# Side-chain replacements in a minibinder against a DUF458 protein

The target was a bacterial DUF458 domain-containing protein, or possibly one domain of it. Its site lay mainly on helices, where tyrosine, leucine, methionine and glycine residues were bordered by charged and polar side chains, with a strand and a loop at the edge.

Target sequence: MKKSENGFYSPSKGQLNITSVINEVGGFVDEEPSSFYSLIIGTDSQAHKNNGKSEIDYVTAIVIYRKGKGARYFWRKEKHYKFPILRDKIYTETLMSLDVAQKLVPEIRKIVSPAKYDLEIHIDVGPLGPTREMIREVVGMVTGNGFVAKTKPESWGASSVADKHT

Starting minibinder, 90 residues: NRLDGLKEISREEFKEYIEKLEEKIDKMDDEEDKEEKENLLSELVILEPLLKFENPKAYIDKDGNANVLLGNILFFKKDGKMAVEQVEQQ

In silico complex, binder last:
Amino acid sequence: MKKSENGFYSPSKGQLNITSVINEVGGFVDEEPSSFYSLIIGTDSQAHKNNGKSEIDYVTAIVIYRKGKGARYFWRKEKHYKFPILRDKIYTETLMSLDVAQKLVPEIRKIVSPAKYDLEIHIDVGPLGPTREMIREVVGMVTGNGFVAKTKPESWGASSVADKHT
Amino acid sequence: NRLDGLKEISREEFKEYIEKLEEKIDKMDDEEDKEEKENLLSELVILEPLLKFENPKAYIDKDGNANVLLGNILFFKKDGKMAVEQVEQQ
């Protein structure tokens, strides 16, 4: 069983456990309670070779976006050594986002009014390229678990964070 | 009903299924069994993470393959490859 390490990272606060991430999100919303927010969760990945062996880094991002005014974000990296085919990679990314969402969102709902934010799972698939035929399947995975999905080109948060931290 | 004919198994039985899948893959020859090994690796990659969720429901079909329900999405094997299907609300 490949473990996910102990938490997330913040650019300003370093390593945080999920409880601390929840509190940071709540605090960010409390700083400007008249604003509307987007809570975004997504996972993206990059493959590379290390000494002839394939590795893939999955980065799951949590973004709290104050619409038009800025964001805070947190990320977690998980390195895998089995190199999946493209379809399996996209499924894995989606499941990692769902795992985080199912642990995070109920706790956020305890401290942040649902009227203050929308929640989106961002999936790195789009109508152009090799993943287009998978869109319905992976959107279905997200919506079938009670979340709203966004795909390319509307899915920006995870890939932006993953690009910075891979 | 899409779940008709499936036999529900416990979380512990599902963990055991995953462990046996890993053992089977480890014993396979990369060259001789390439396509089957790739299919089983795909099954492992997709199904093993489902153990991280609190309430997946796992089943065994008539062919001995795992079928796992997460929310209203069923993960199953079709023609040797992993697939998903939305199960209608009961």
């Amino acid at each position: 069983m490949k473990k996910s390490e102990n938490g997330f990272y913040s650019p300003s606060k370093g390593q945080l456990n999920i409880t601390s991430v929840i509190n940071e999100v709540g605090g960010f919303v409390d700083e400007e309670p008249s604003s509307f927010y987007s809570l975004i969760i997504g996972t993206d990945s990059q493959a590379h070779k290390n000494n002839g062996k394939s590795e893939i880094d999955y980065v799951t991002a949590i973004v709290i976006y104050r619409k038009g005014k800025g964001a805070r974000y947190f990320w977690r990296k998980e390195k895998h050594y089995k190199f999946p085919i493209l379809r399996d990679k996209i499924y894995t990314e989606t499941l990692m986002s769902l795992d985080v969402a199912q642990k995070l969102v109920p706790e956020i709902r305890k401290i942040v009014s649902p009227a203050k934010y929308d929640l989106e799972i961002h999936i790195d698939v789009g109508p152009l390229g090799p993943t287009r035929e998978m869109i319905r399947e992976v959107v279905g995975m997200v919506t079938g678990n009670g979340f709203v999905a966004k795909t390319k080109p509307e899915s920006w948060g995870a890939s932006s964070v993953a690009d910075k931290h891979t | 009903n899409r779940l008709d004919g499936l036999k529900e198994i416990s979380r512990e039985e599902f963990k055991e299924y995953i462990e046996k899948l890993e053992e089977k893959i480890d014993k396979m020859d990369d060259e001789e069994d390439k396509e089957e090994k790739e299919n089983l690796l795909s099954e492992l990659v997709i199904l093993e993470p489902l153990l991280k969720f609190e309430n997946p429901k796992a089943y065994i079909d008539k062919d001995g393959n795992a079928n796992v329900l997460l929310g209203n999405i069923l993960f199953f094997k079709k023609d040797g490859k992993m697939a998903v299907e939305q199960v209608e609300q009961q």

Every verdict on binding came from a predicted score for the interface, and the structures too were computed rather than measured.

In the starting model, the binder's second helix and the following loop ran along target Asp88, Tyr91 and Leu95. The binder's second, third and fourth strands met the target's helical stretch from Glu137 to Asn145. A script chose the replacements, and each variant was built on and compared with the best design so far, called the working design.

## The binder's strands and second helix

The first variant changed isoleucine 73 to threonine in the binder's third strand, where the isoleucine had rested against target Gly140, Met141 and Gly144. It outperformed the start in silico by a wide margin and became the working design. Thr73 touched only target Met141, while binder Gln86 came to lie against target Gly140. Glycines leave a helix's backbone exposed, and the smaller threonine may have let the binder's sheet settle more comfortably on that flat surface.

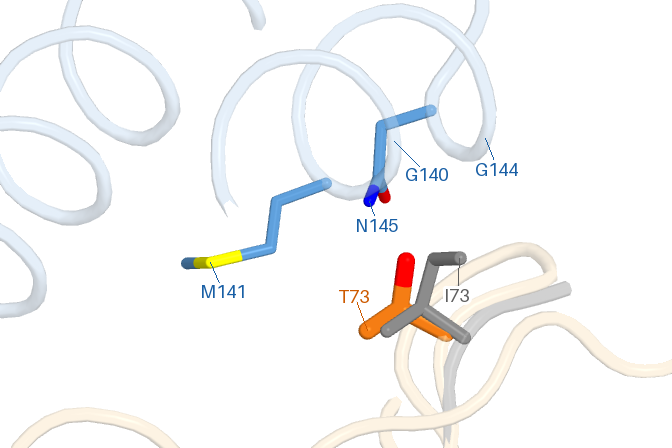
Isoleucine 73 to threonine, with the old side chain in gray, the new one in orange, and target Gly140, Met141, Gly144 and Asn145 in blue. Each close-up shows one of several predicted models, with close polar atoms joined by dashes; the text follows the consensus of the predictions, so the two can differ.

Phenylalanine 53 to leucine was paired with valine 84 to tryptophan. From the loop after the second helix, Phe53 had contacted target Leu95, Leu98, Asp99 and Gln102; Val84, in the fourth strand, had met target Tyr91 and Glu137. The pair was predicted to be severely damaging. No reliable bound arrangement emerged. Leucine may have underfilled the ring's space, or tryptophan may have crowded the valine's, but their effects could not be separated.

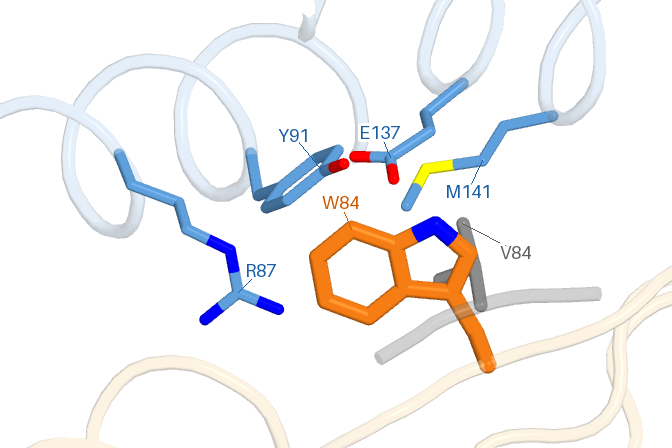
Valine 84 to tryptophan, with target Arg87, Tyr91, Glu137 and Met141.

In the second helix, lysine 52 to arginine replaced a side chain that only grazed target Glu78 and Asp99 in the working design. This was predicted to be tolerated, with no clear gain, and was not kept. Arg52 formed a salt bridge with Glu78 and leaned on Asp99. An exposed ion pair may earn little more than it costs in lost hydration.

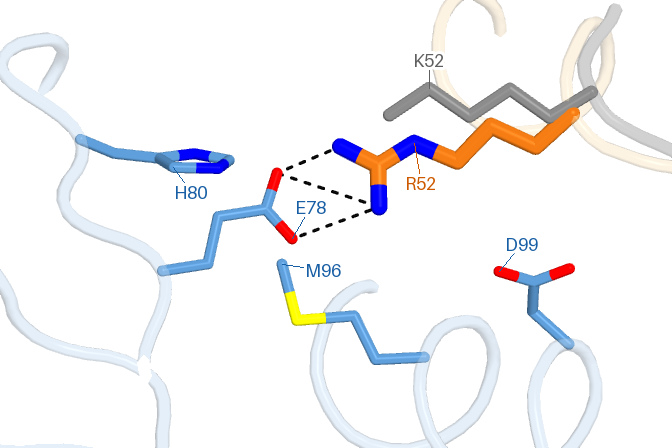
Lysine 52 to arginine, with target Glu78, His80, Met96 and Asp99.

Leucine 50 to methionine altered the same helix where it lay against target Leu95. The variant underperformed in silico, and leucine stayed. Met50 still reached Leu95, so the contacts alone did not explain the loss. Possibly the branched leucine fitted more snugly than the flexible methionine.

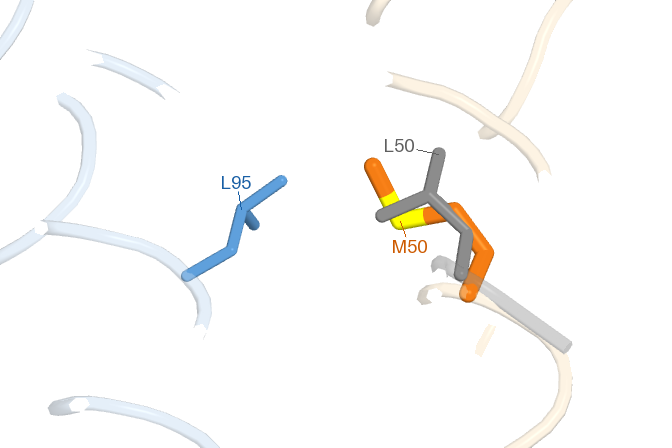
Leucine 50 to methionine, beside target Leu95.

The next variant combined leucine 70 to methionine, in the second strand, with glycine 71 to proline, in the adjoining loop. Leu70 had lain against target Asn145 and hydrogen-bonded to it through its backbone, while Gly71 had brushed target Gly144 and Asn145. By the score, the result was far inferior. The binder could not be placed with confidence. Proline restricts the backbone and lacks an amide hydrogen, so it may have distorted the turn, although methionine could also have contributed.

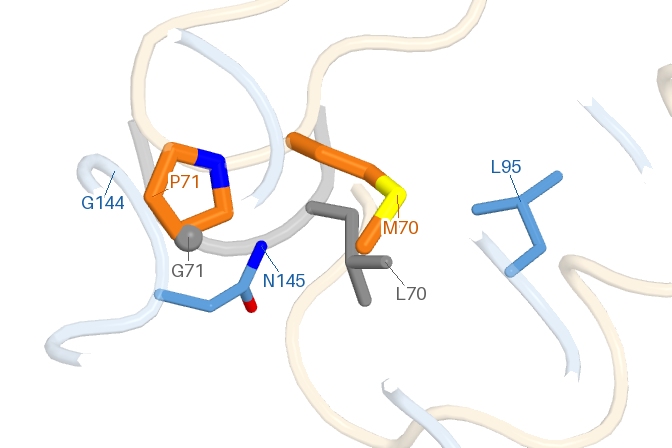
Leucine 70 to methionine and glycine 71 to proline, with target Leu95, Gly144 and Asn145.

Leucine 50 to alanine shortened the helix side chain that met target Leu95. The replacement was predicted to be very harmful. Modelling gave no dependable complex, perhaps because a methyl group left a gap in the hydrophobic packing. Together with the methionine result, this suggested that both the size and the shape of leucine mattered.

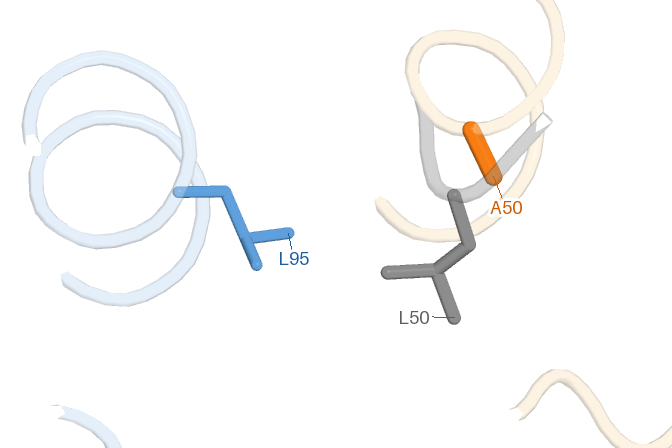
Leucine 50 to alanine, beside target Leu95.

A helical turn earlier, isoleucine 46 to lysine put a charge where the binder had touched target Asp88 and Tyr91. It was predicted to be harmless but no improvement, so isoleucine remained. Lys46 made a salt bridge with Asp88 and still lay along Tyr91. Binder Ile25 and Leu41 reached target Phe83, and Leu41 also met target Ile85. However, binder Met82 lost its backbone hydrogen bond to target Arg87, and binder Val84 left Tyr91. Lysine's hydrocarbon stem probably stood in for isoleucine, with the other gains and losses roughly cancelling.

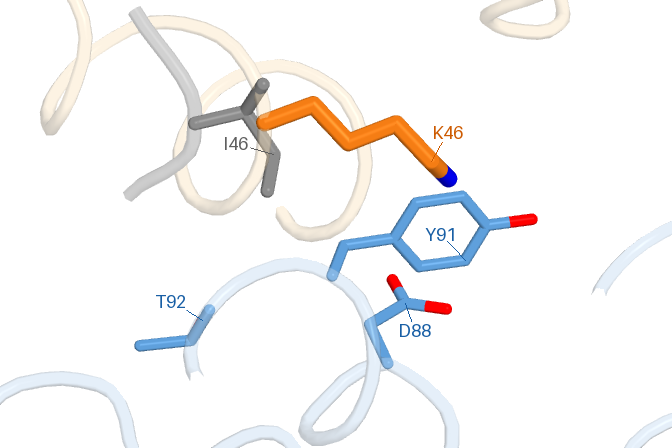
Isoleucine 46 to lysine, with target Asp88, Tyr91 and Thr92.

Leucine 41 to glutamate came together with threonine 73 to isoleucine. Leu41, in the second helix, had no lasting target contact, and Thr73 had touched target Met141. This variant was inferior by the score and was dropped. Glu41 formed a salt bridge with target Lys82, and Ile73 again covered target Gly140, Met141 and Gly144. Binder Gln86 lost Gly140, and binder Phe53 lost target Leu95. Since the first variant had isolated position 73, the returning isoleucine was the likelier cause.

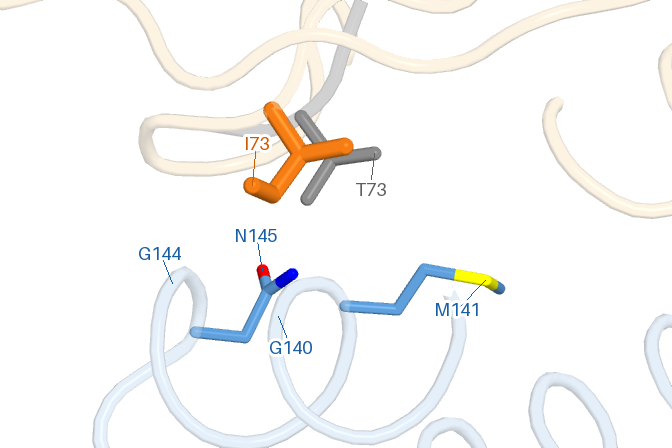
Threonine 73 to isoleucine, with target Gly140, Met141, Gly144 and Asn145.

## The aromatic side chains facing target Leu95 and Met141

Phenylalanine 53 to valine was tried with phenylalanine 75 to tyrosine. The first ring had sat among target Leu95, Leu98, Asp99 and Gln102, and the second, on the third strand, against target Met141. The combination underperformed badly in silico. With no trustworthy complex to inspect, the reason stayed uncertain: valine may have been too short to span its patch, or the tyrosine hydroxyl may have been costly to bury.

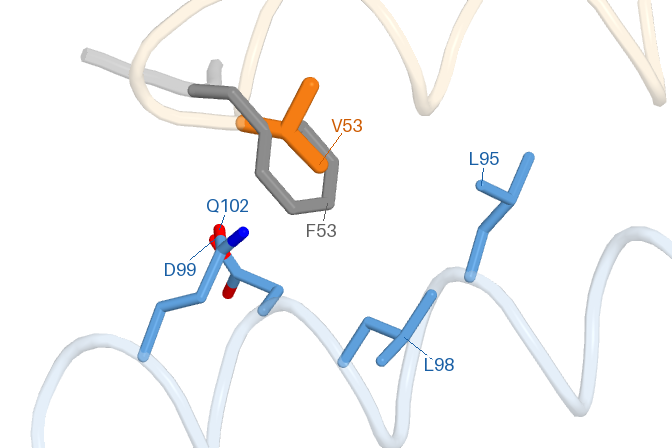
Phenylalanine 53 to valine, with target Leu95, Leu98, Asp99 and Gln102.

Phenylalanine 75 to tyrosine then appeared alongside leucine 44 to alanine. Phe75 had rested on target Met141, while Leu44, in the second helix, had only skimmed target Lys82. These replacements were predicted to be strongly damaging. Ala44 had no persistent target contact, Tyr75 touched target Leu95 and Met141, and binder Val84 also reached Met141. The backbone hydrogen bond from binder Leu70 to target Asn145 disappeared. A hydroxyl in nonpolar surroundings would fit both tyrosine variants, but neither tested it alone.

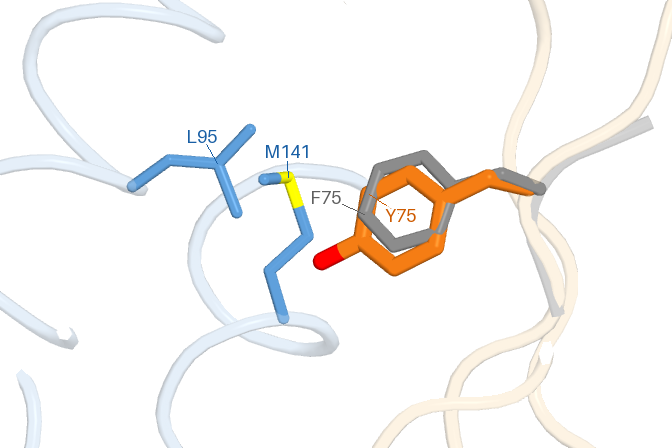
Phenylalanine 75 to tyrosine, with target Leu95 and Met141.

## The binder's turn beside target Gly144 and Asn145

Glycine 71 to threonine added a side chain where the loop had lightly touched target Gly144 and Asn145. The score placed this variant far below the working design. Thr71 pressed against Asn145 and hydrogen-bonded to it, but binder Leu70 lost its backbone bond to that residue. The turn probably needed a conformation that was easy for glycine and strained for a branched side chain, which would also fit the earlier proline variant.

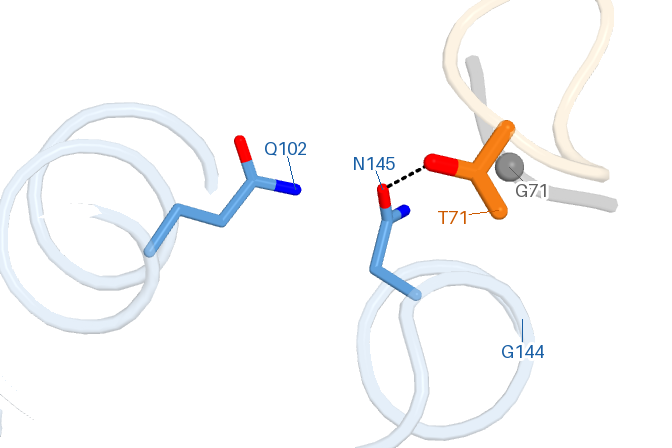
Glycine 71 to threonine, with target Gln102, Gly144 and Asn145.

Another variant joined asparagine 72 to tyrosine with glutamine 86 to arginine. Asn72, in the loop, had lain on target Gly144 with a hydrogen bond between their backbones; Gln86, in the fourth strand, had covered target Gly140. The pair was predicted to be highly harmful. Tyr72 preserved the Gly144 contacts, but Arg86 left Gly140 and merely grazed target Thr143 and Gly144. Binder Ile46 also lost target Asp88. Either larger side chain might have hindered a close approach to the glycine-bearing helix.

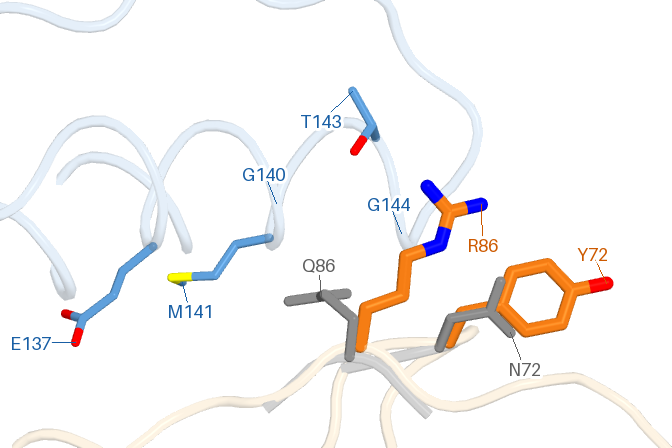
Glutamine 86 to arginine and asparagine 72 to tyrosine, with target Gly140, Met141, Thr143 and Gly144.

## The second helix and the polar margins of the site

Proline 49 to glutamine and lysine 52 to arginine were made together in the second helix. Pro49 had no steady partner on the target, and Lys52 had just brushed target Glu78 and Asp99. The variant was predicted to be advantageous, and both replacements entered the working design.

Gln49 lay against target Thr92, Leu95 and Met96. Arg52 paired with Glu78, though it also approached the like charge of target Arg76. Binder Leu44 and Val45 now touched target Lys82, and binder Glu48 formed a salt bridge with it. Because arginine alone had made little difference, glutamine probably supplied the gain, at least in its company. It may have filled unused space while relieving proline's disruption of the helix.

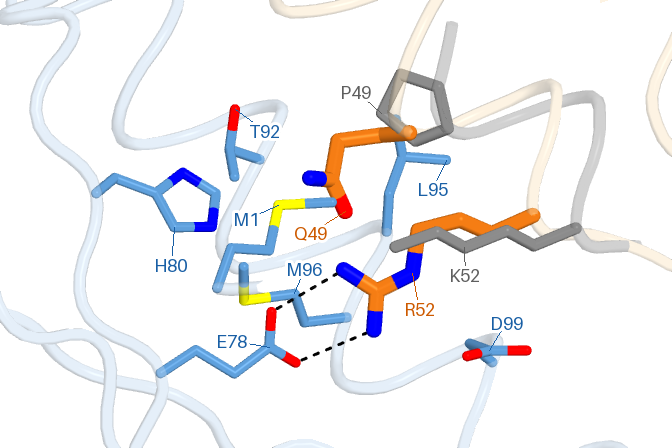
Proline 49 to glutamine and lysine 52 to arginine, with target Glu78, Thr92, Leu95, Met96 and Asp99.

Leucine 41 to glutamate was next combined with glutamine 89 to asparagine, near the binder's C terminus. Neither old residue had held a lasting target contact. Superior by the score, this variant became the working design with both replacements. Glu41 lay against target Lys82 and formed a salt bridge with it, while binder Leu44, Val45 and Glu48 lost their contacts there. Asn89 had no steady target partner. Better charge pairing was a plausible reason, but neither replacement was tested alone.

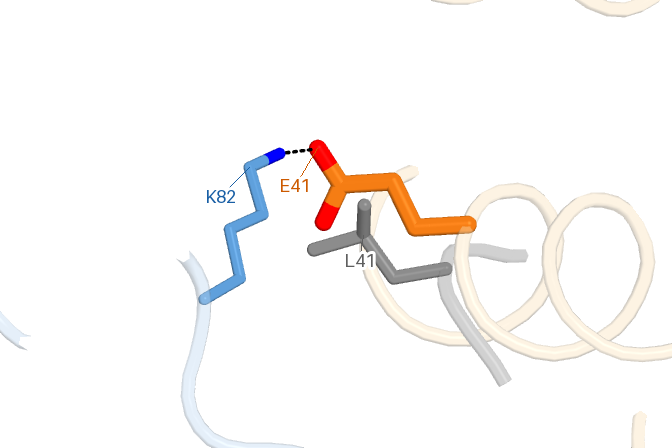
Leucine 41 to glutamate, beside target Lys82.

Glutamate 41 to aspartate shortened the partner of target Lys82, while phenylalanine 53 to tyrosine added a hydroxyl to the ring facing target Leu95, Leu98, Asp99 and Gln102. Together they underperformed in silico and were discarded. Asp41 retained the salt bridge but no longer lay against the lysine. Tyr53 kept the ring's contacts and hydrogen-bonded to the backbone of Leu95 and Asp99, and binder Met82 gained a backbone hydrogen bond to target Arg87. The lost packing or the cost of dehydrating the hydroxyl may have outweighed the added bonds.

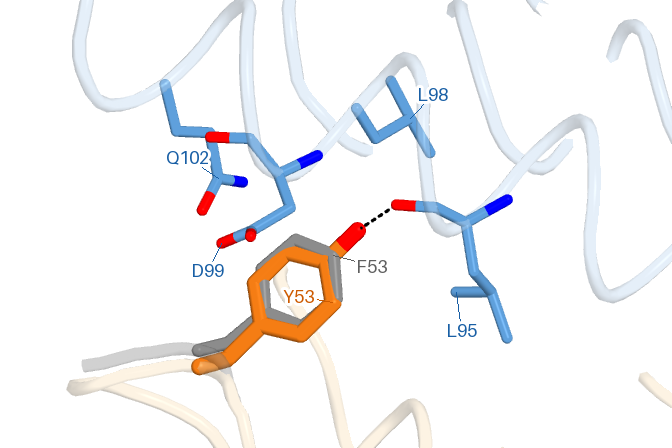
Phenylalanine 53 to tyrosine, with target Leu95, Leu98, Asp99 and Gln102.

## The target surfaces around Gly140 and Leu95

Asparagine 72 to glutamine and glutamine 86 to glutamate changed the binder residues lying on target Gly144 and Gly140, respectively. They were predicted to be tolerated without benefit and were not carried forward. Gln72 maintained the packing and backbone hydrogen bond with Gly144. Glu86 stayed on Gly140 and added a hydrogen bond to the backbone of target Met141. These conservative replacements probably preserved the local fit.

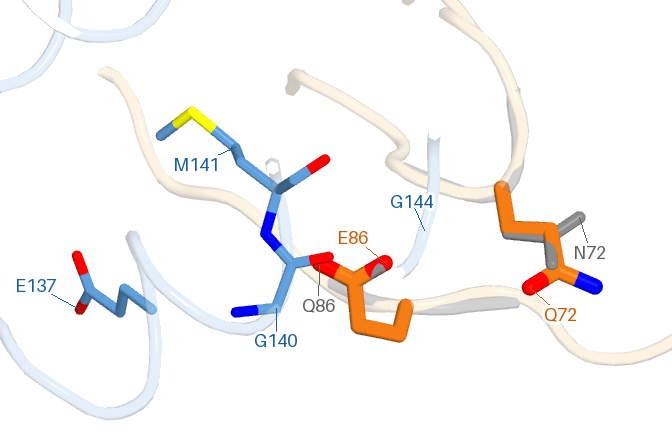
Glutamine 86 to glutamate and asparagine 72 to glutamine, with target Glu137, Gly140, Met141 and Gly144.

Leucine 50 to glutamate was combined with phenylalanine 53 to proline. Both old side chains had met target Leu95, with Phe53 extending to target Leu98, Asp99 and Gln102. The variant was inferior by the score. The binder took a different position, in which Glu50 formed a salt bridge with target Lys150 and touched target Glu154, while Pro53 skimmed target Gly68. Removing both hydrophobic side chains likely left the original site poorly matched.

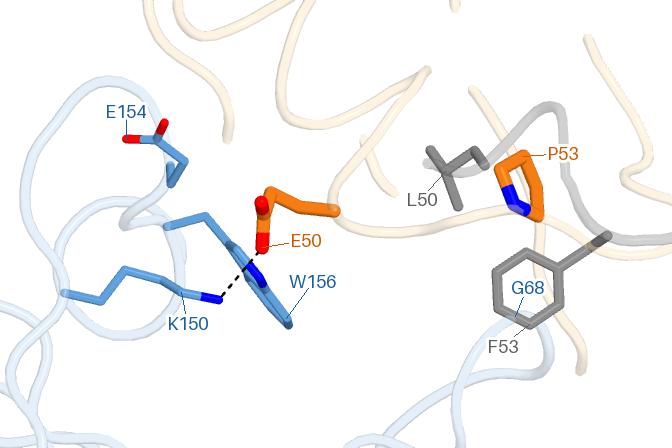
Phenylalanine 53 to proline and leucine 50 to glutamate, with the old binder laid onto the new pose and target Gly68, Lys150, Glu154 and Trp156 drawn.

## The whole interface

The best design carried leucine 41 to glutamate, proline 49 to glutamine, lysine 52 to arginine, isoleucine 73 to threonine and glutamine 89 to asparagine. It far outperformed the start in silico, and its interface was predicted with confidence.

Final sequence: NRLDGLKEISREEFKEYIEKLEEKIDKMDDEEDKEEKENLESELVILEQLLRFENPKAYIDKDGNANVLLGNTLFFKKDGKMAVEQVENQ

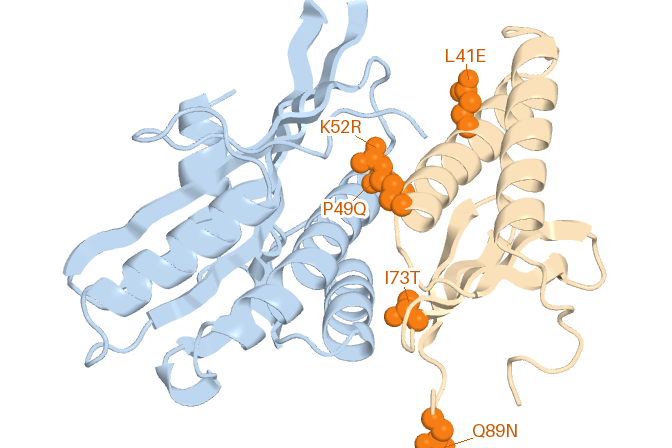
The whole final complex, with the target in pale blue, the binder in pale orange and the side chains that differ from the start as orange spheres.

The predictions favored a hydrophobic centre, with binder Leu50 and Phe53 around target Leu95, and binder Phe75 and Val84 around target Met141. Against the target's glycine-bearing helix, they preferred threonine to the bulkier isoleucine at binder position 73. They also favored glycine at 71, in a turn whose backbone hydrogen-bonded to target Gly144 and Asn145. Glutamine at 49, alongside Arg52, extended the second helix's contacts to target Thr92 and Met96.

The margins were more permissive. Binder position 46 accepted isoleucine or lysine, 52 accepted lysine or arginine, and 72 and 86 took conservative polar replacements together. Glutamate at 41, facing target Lys82, belonged to a favored pair.

The predictions argued against shrinking or reshaping binder Leu50 and against replacing Gly71. With less certainty about the individual causes, they also disfavored variants that altered Phe53 or Phe75, or put much larger side chains at 72, 84 or 86. An added salt bridge or hydrogen bond did not by itself ensure better predicted binding, especially when existing packing or a backbone bond was lost.